# Side-chain substitutions in a minibinder against a DUF5675 protein

The target is a bacterial protein containing a DUF5675 domain. Its site consists mainly of loops, mixing hydrophobic and charged side chains, alongside a few strand residues.

Target sequence: MITLTRSNAEYFDIDGVFGKLVLQSGDENINLYTKEKIWSIMDKWPYGKPIDSCVPNGEYQIVRQYSPLNKSEELFLYNPDIGVYVYSADRKSATQRYGSIITYQDIHNIAEGCVQVGMNIAQKNGKRALTNTTKAYNILRSWVDKKNEQAIKIKWGRDRII

Starting binder, a helical protein of 87 residues: MSERYERLIRIMQDLGGLGEVLREILDMSLEEKEELRRAIEEYSRERGSVVPAVLAFFHALMLSQVPPEEREEFIEDFVEAVKRRYQ

Predicted complex (target, then binder):
Amino acid sequence: MITLTRSNAEYFDIDGVFGKLVLQSGDENINLYTKEKIWSIMDKWPYGKPIDSCVPNGEYQIVRQYSPLNKSEELFLYNPDIGVYVYSADRKSATQRYGSIITYQDIHNIAEGCVQVGMNIAQKNGKRALTNTTKAYNILRSWVDKKNEQAIKIKWGRDRII
Amino acid sequence: MSERYERLIRIMQDLGGLGEVLREILDMSLEEKEELRRAIEEYSRERGSVVPAVLAFFHALMLSQVPPEEREEFIEDFVEAVKRRYQ
């Protein structure tokens, strides 16, 4: 079971929202951290404004799919019931999201609505940032592959991250 | 900028009455929310930093993803977190 809980109480950077990513199977429990864009529905984007916003709360399928843009296999978030698709061509309207991935890359340098993962949070240039993001991504990727995990639940939570 | 929006911005910046302001923003139409966002940007150009107001505004947008019956608890937690950060 993979659960991303976005922090309501530690919302300090309008460029990002931090969260906890919990990987759990039986007694095995791995805790990682996340960073996403804030939730923004401005300009009549009910599924969140592309580029500027994280994806809606909900339960997603994790779809492993080659991205021609990134020239790599990525972990895409998929739930058409809340307007999130892997490919733009599959959307039912232009306001729906597509191409949102879980990644190690900084959310300000990559595609829309992505979830960055990291081992910890630290200060960097006066702002909080994730650390050891490649290591965290490899842990998540290994978990998804070995546990045959295909779902992630994303929600807002009240707990502080730090 | 309208008197209503300037008043709301000042309340948010002073960290007073944040709960009431969040509830008011949550009830706004999308058009009114957009007008308030532009007013916050205008206020910033004249008065400088508007970080508490920006945080409060986007937090109100996030509350639309929270079940109505849970929203008060989320508001209380946010108000406490902002005060701890910016007092």

All structures and binding effects described here are computational predictions, not measurements. Each design is compared with the baseline, the best design up to that point. Substituted positions always belong to the binder.

## Met62→Phe

Met62→Phe is predicted to be strongly deleterious. Met62, in helix 4, rests against target Trp156, whereas the variant has no reliable bound pose. A rigid ring may fit poorly where a flexible chain can adapt.

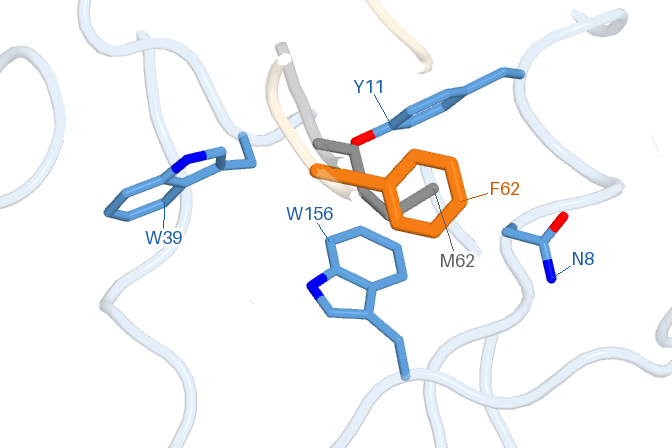
Met62→Phe near target Asn8, Tyr11, Trp39 and Trp156, with the old side chain gray, the new one orange and target residues blue. Throughout, dashed lines are the polar contacts of just the one model drawn; the text follows the consensus of the predictions, so the two can differ.

## Glu34→Leu/Leu55→Pro

With Glu34→Leu/Leu55→Pro, predicted binding is reduced. Glu34, in helix 3, contacts target Met42 near the like-charged Asp43, while Leu55 covers target Tyr11 and Phe12. The variant's placement is uncertain. Proline may distort helix 4, although the two effects cannot be separated.

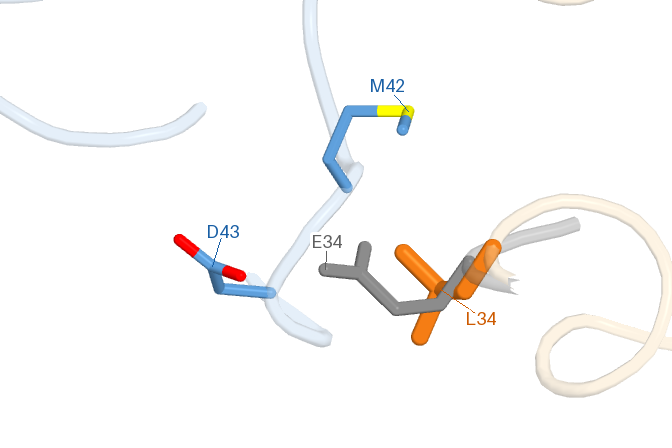
Glu34→Leu beside target Met42 and Asp43.

## Glu34→Phe/Val54→Leu

Glu34→Phe/Val54→Leu is predicted to be neutral. Phe34 keeps the contact with target Met42 and lies against Asp43 without charge repulsion. Leu54, like valine, meets target Ile14. Both positions appear to accept larger hydrophobic groups, at least together, but the pair is not retained.

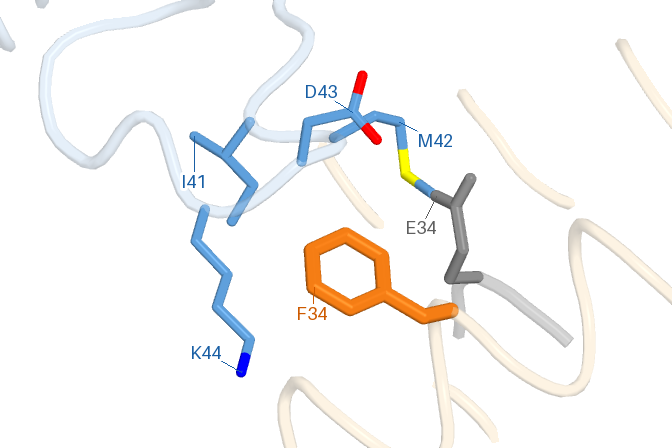
Glu34→Phe with target Ile41, Met42, Asp43 and Lys44.

## Ser64→Met

Ser64→Met leaves predicted binding essentially unchanged. Ser64, in helix 4, only grazes target Trp39, and methionine finds no lasting partner. The position seems peripheral, and serine stays.

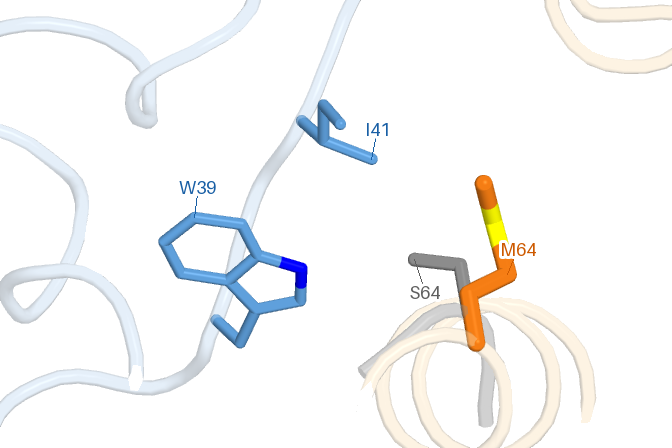
Ser64→Met near target Trp39 and Ile41.

## Gln65→Trp

The Gln65→Trp design is predicted to bind much more weakly. Gln65, in helix 4, sits against target Trp39, Asn57 and Trp156 and hydrogen-bonds to the Asn57 backbone. Tryptophan yields no dependable complex, perhaps because its bulky ring cannot reproduce the amide's fit and bonding.

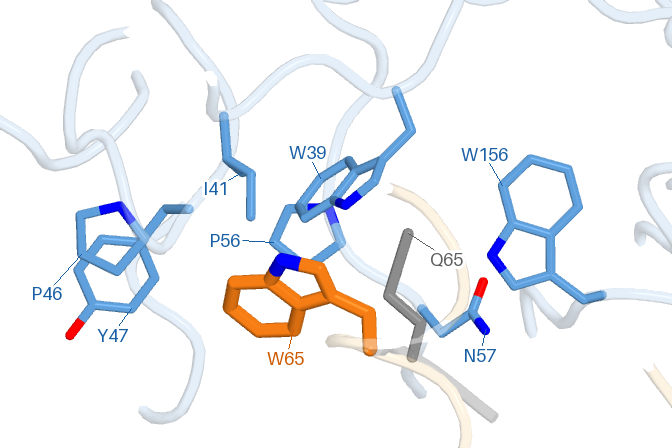
Gln65→Trp among target Trp39, Ile41, Pro46, Tyr47, Pro56, Asn57 and Trp156.

## Phe74→Ile

Phe74→Ile is predicted to be highly damaging. Phe74, in helix 5, spans target Asn8, Trp156, Gly157 and Arg158, and its backbone hydrogen-bonds to Asn8. The variant cannot be placed with confidence, suggesting that a shorter, branched hydrophobe is no substitute for the flat ring.

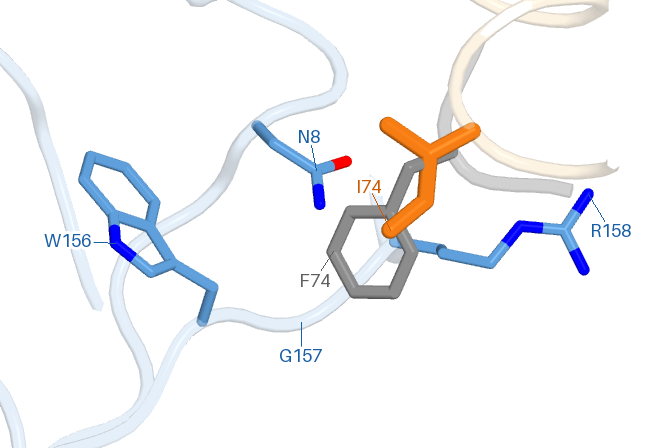
Phe74→Ile facing target Asn8, Trp156, Gly157 and Arg158.

## Leu61→Met/Ala81→Val

Predicted binding is greatly improved by Leu61→Met/Ala81→Val. In helix 5, Val81 extends alanine's contact with target Ala9 to include Glu10. In helix 4, Leu61 contacts target Met42, whereas Met61 here only brushes Trp39 and Ile41.

Elsewhere, binder Leu55 gains target Asp13, and binder Met62 gains target Phe12. The hydrogen bond from binder His59 shifts to the backbone of target Asn8, while His59's packing and Phe74's backbone bond to that residue are lost. The interface may settle into a better fit, but neither substitution can be credited alone. This design becomes the baseline.

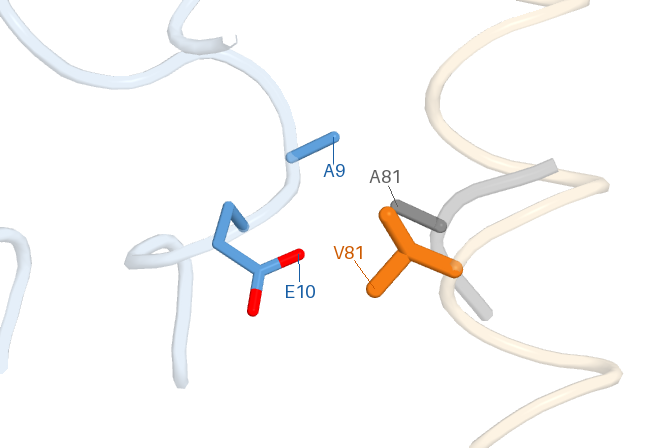
Ala81→Val against target Ala9 and Glu10.

## Val54→Pro/Arg85→Pro

Val54→Pro/Arg85→Pro is predicted to bind far worse. In the baseline, Val54 touches target Ile14, and Arg85 hydrogen-bonds to the target Glu10 backbone despite lying near the positive Arg128. No credible pose remains. Proline cannot donate that bond and may disturb helices 4 and 5, so either change could be responsible.

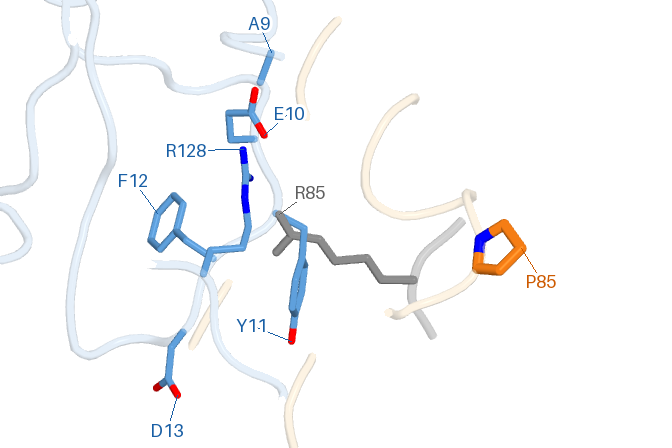
Arg85→Pro near target residues Ala9 through Asp13 and Arg128.

## Val81→Ile/Arg85→His

Val81→Ile/Arg85→His sharply reduces predicted binding. The variant has no well-defined position on the target. Isoleucine may crowd target Ala9 and Glu10, where valine fits, or histidine may be too short to replace arginine's bond to the Glu10 backbone.

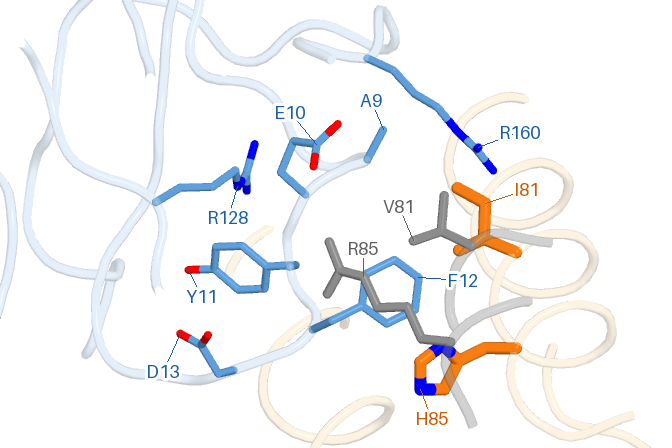
Val81→Ile/Arg85→His near target residues Ala9 through Asp13, Arg128 and Arg160.

## Phe58→Tyr

Phe58→Tyr is predicted to be beneficial. Phe58, in helix 4, contacts target Phe12, Ile38 and Ser40, and tyrosine keeps the latter two. Its hydroxyl may suit this partly polar patch, but no new hydrogen bond appears, so the contacts leave the gain unexplained. Tyr58 joins the baseline.

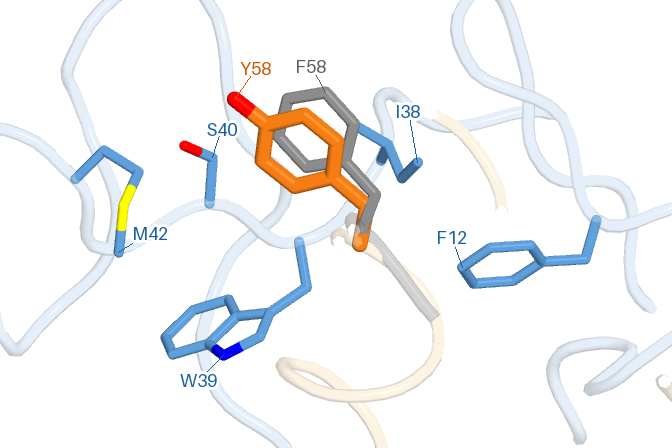
Phe58→Tyr with target Phe12, Ile38, Trp39, Ser40 and Met42.

## Tyr58→Arg

For Tyr58→Arg, predicted binding is greatly reduced. Arginine keeps target Ile38, exchanges Ser40 for Tyr11 and hydrogen-bonds to the Asp13 backbone. Meanwhile, binder Glu34 loses the bonds it makes in the baseline to the backbone of target Asp43 and Lys44. The new contacts apparently cannot make up for the missing aromatic ring.

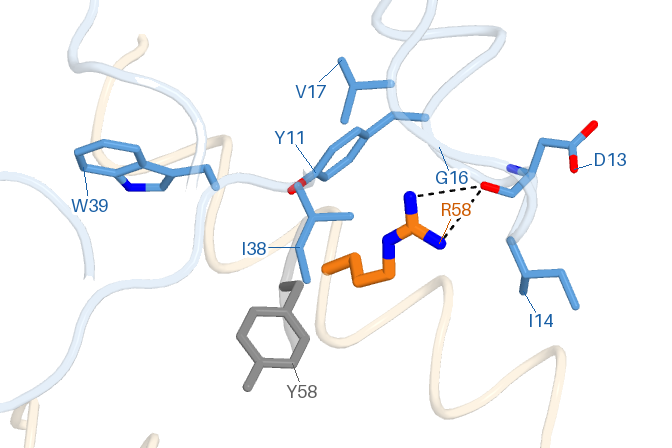
Tyr58→Arg among target Tyr11, Asp13, Ile14, Gly16, Val17, Ile38 and Trp39.

## Ser49→Pro

Ser49→Pro is predicted to be severely deleterious. Neither residue at this loop position makes a stable target contact, so the effect is probably indirect. Binder Val54 loses target Ile14, and binder Leu55 loses target Asp13, although binder Val81 and Arg85 gain target Phe12. A stiffer loop may reposition the adjoining helix 4.

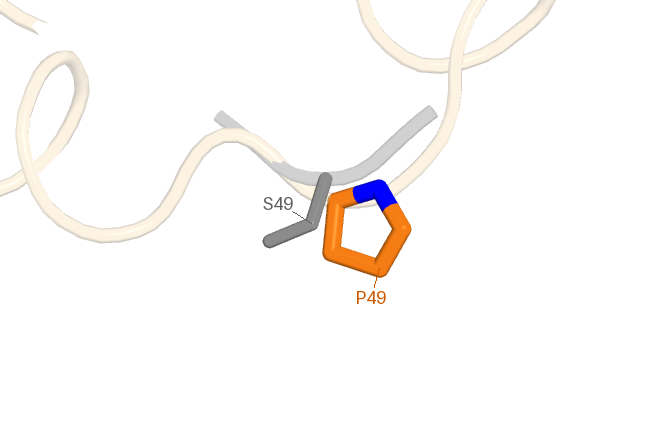
Ser49→Pro, with no target residue close enough to draw.

## Phe74→Glu

The Phe74→Glu design is predicted to bind much worse. The ring that covers target Asn8, Trp156, Gly157 and Arg158 is gone, and no reliable pose emerges. Although glutamate could in principle pair with Arg158, this result and that for isoleucine both suggest a need for broad aromatic packing.

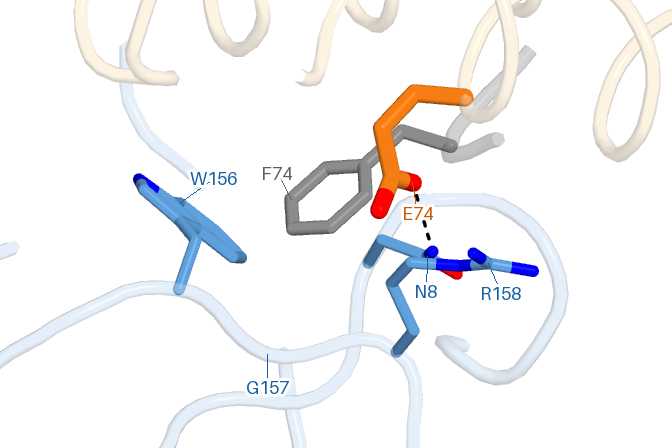
Phe74→Glu facing target Asn8, Trp156, Gly157 and Arg158.

## Tyr58→Asn

With Tyr58→Asn, the binder is predicted to bind far more weakly. Asparagine gives up target Ile38 and Ser40 and only skims Phe12 and Trp39. Binder Arg37 also loses its salt bridge to target Asp43, and binder Glu34 its bond to the Lys44 backbone. Polarity without the ring seems insufficient here.

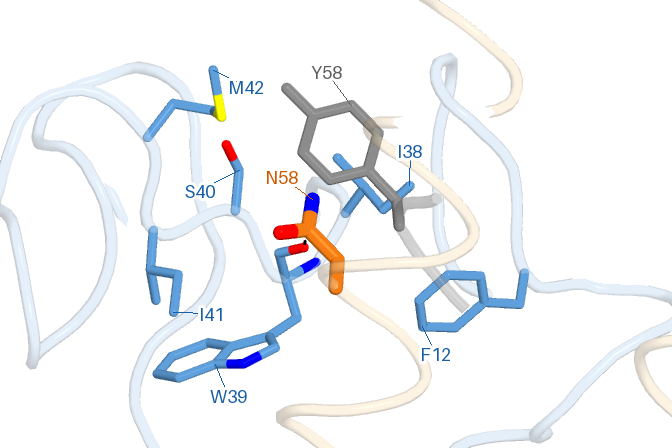
Tyr58→Asn with target Phe12 and residues Ile38 through Met42.

## Gln65→Leu

Gln65→Leu is predicted to be very damaging. In this baseline, glutamine nestles against target Trp39, Asn57 and Trp156 and hydrogen-bonds to Trp156. Leucine is similar in size but cannot form that bond, and its pose is uncertain. Together with the tryptophan result, this points to a role for the amide.

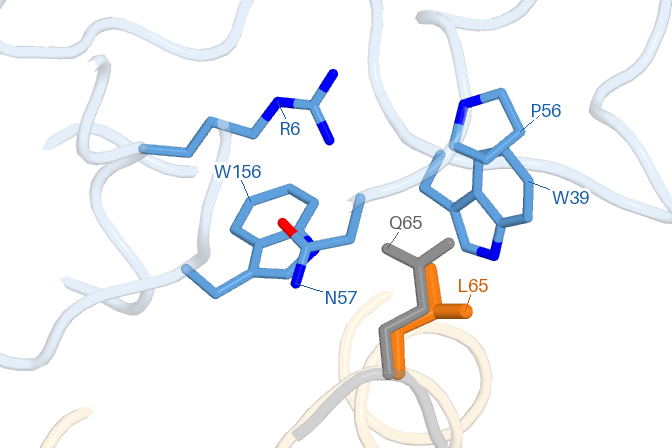
Gln65→Leu, laid onto the earlier design's pose, near target Arg6, Trp39, Pro56, Asn57 and Trp156.

## Met61→Arg

Predicted binding is much reduced by Met61→Arg. In the current baseline, Met61 lies against target Met42, as leucine does in the starting design. Arginine gives no convincing complex, plausibly because a charge is costly to bury against this hydrophobic side chain.

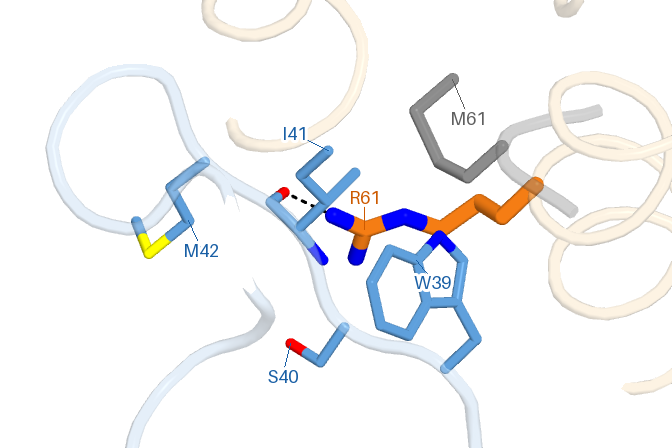
Met61→Arg beside target Trp39, Ser40, Ile41 and Met42.

## Final design

The best design carries Phe58→Tyr/Leu61→Met/Ala81→Val. It is predicted to bind far better than the starting binder, and its interface is modelled with confidence.

Final sequence: MSERYERLIRIMQDLGGLGEVLREILDMSLEEKEELRRAIEEYSRERGSVVPAVLAFYHAMMLSQVPPEEREEFIEDFVEVVKRRYQ

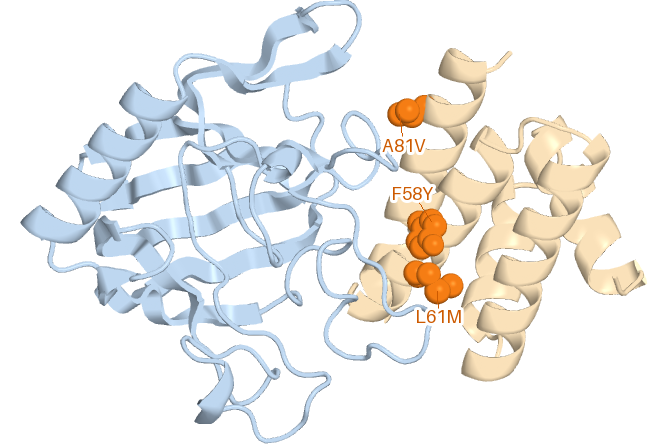
The final complex, with the target pale blue, the binder pale orange and the side chains that differ from the start as orange spheres.

## What the target wants from a binder

The predictions favor an interface carried by binder helices 4 and 5. Position 58 prefers an aromatic ring against target Ile38 and Ser40, with tyrosine ahead of phenylalanine. Position 74 favors phenylalanine across target Asn8 and Trp156 through Arg158, and position 65 a hydrogen-bonding glutamine between target Trp39, Asn57 and Trp156. Flexible methionine suits position 62, against target Trp156. Methionine at 61, on target Met42, and valine at 81, on target Ala9 and Glu10, are favored as a pair.

Salt bridges complete the modelled interface, although their contributions are not isolated. Binder Glu73 and Asp77 pair with target Arg158, while binder Arg37, Arg84 and Arg85 pair with target Asp43, Glu10 and Asp13, respectively.

Positions 34, 54 and 64 appear to allow some variation. The predictions argue against losing the rings at 58 and 74, placing a ring at 62, replacing the amide at 65 with a hydrophobe, putting arginine at 61, or introducing proline into the interface helices or the loop before helix 4.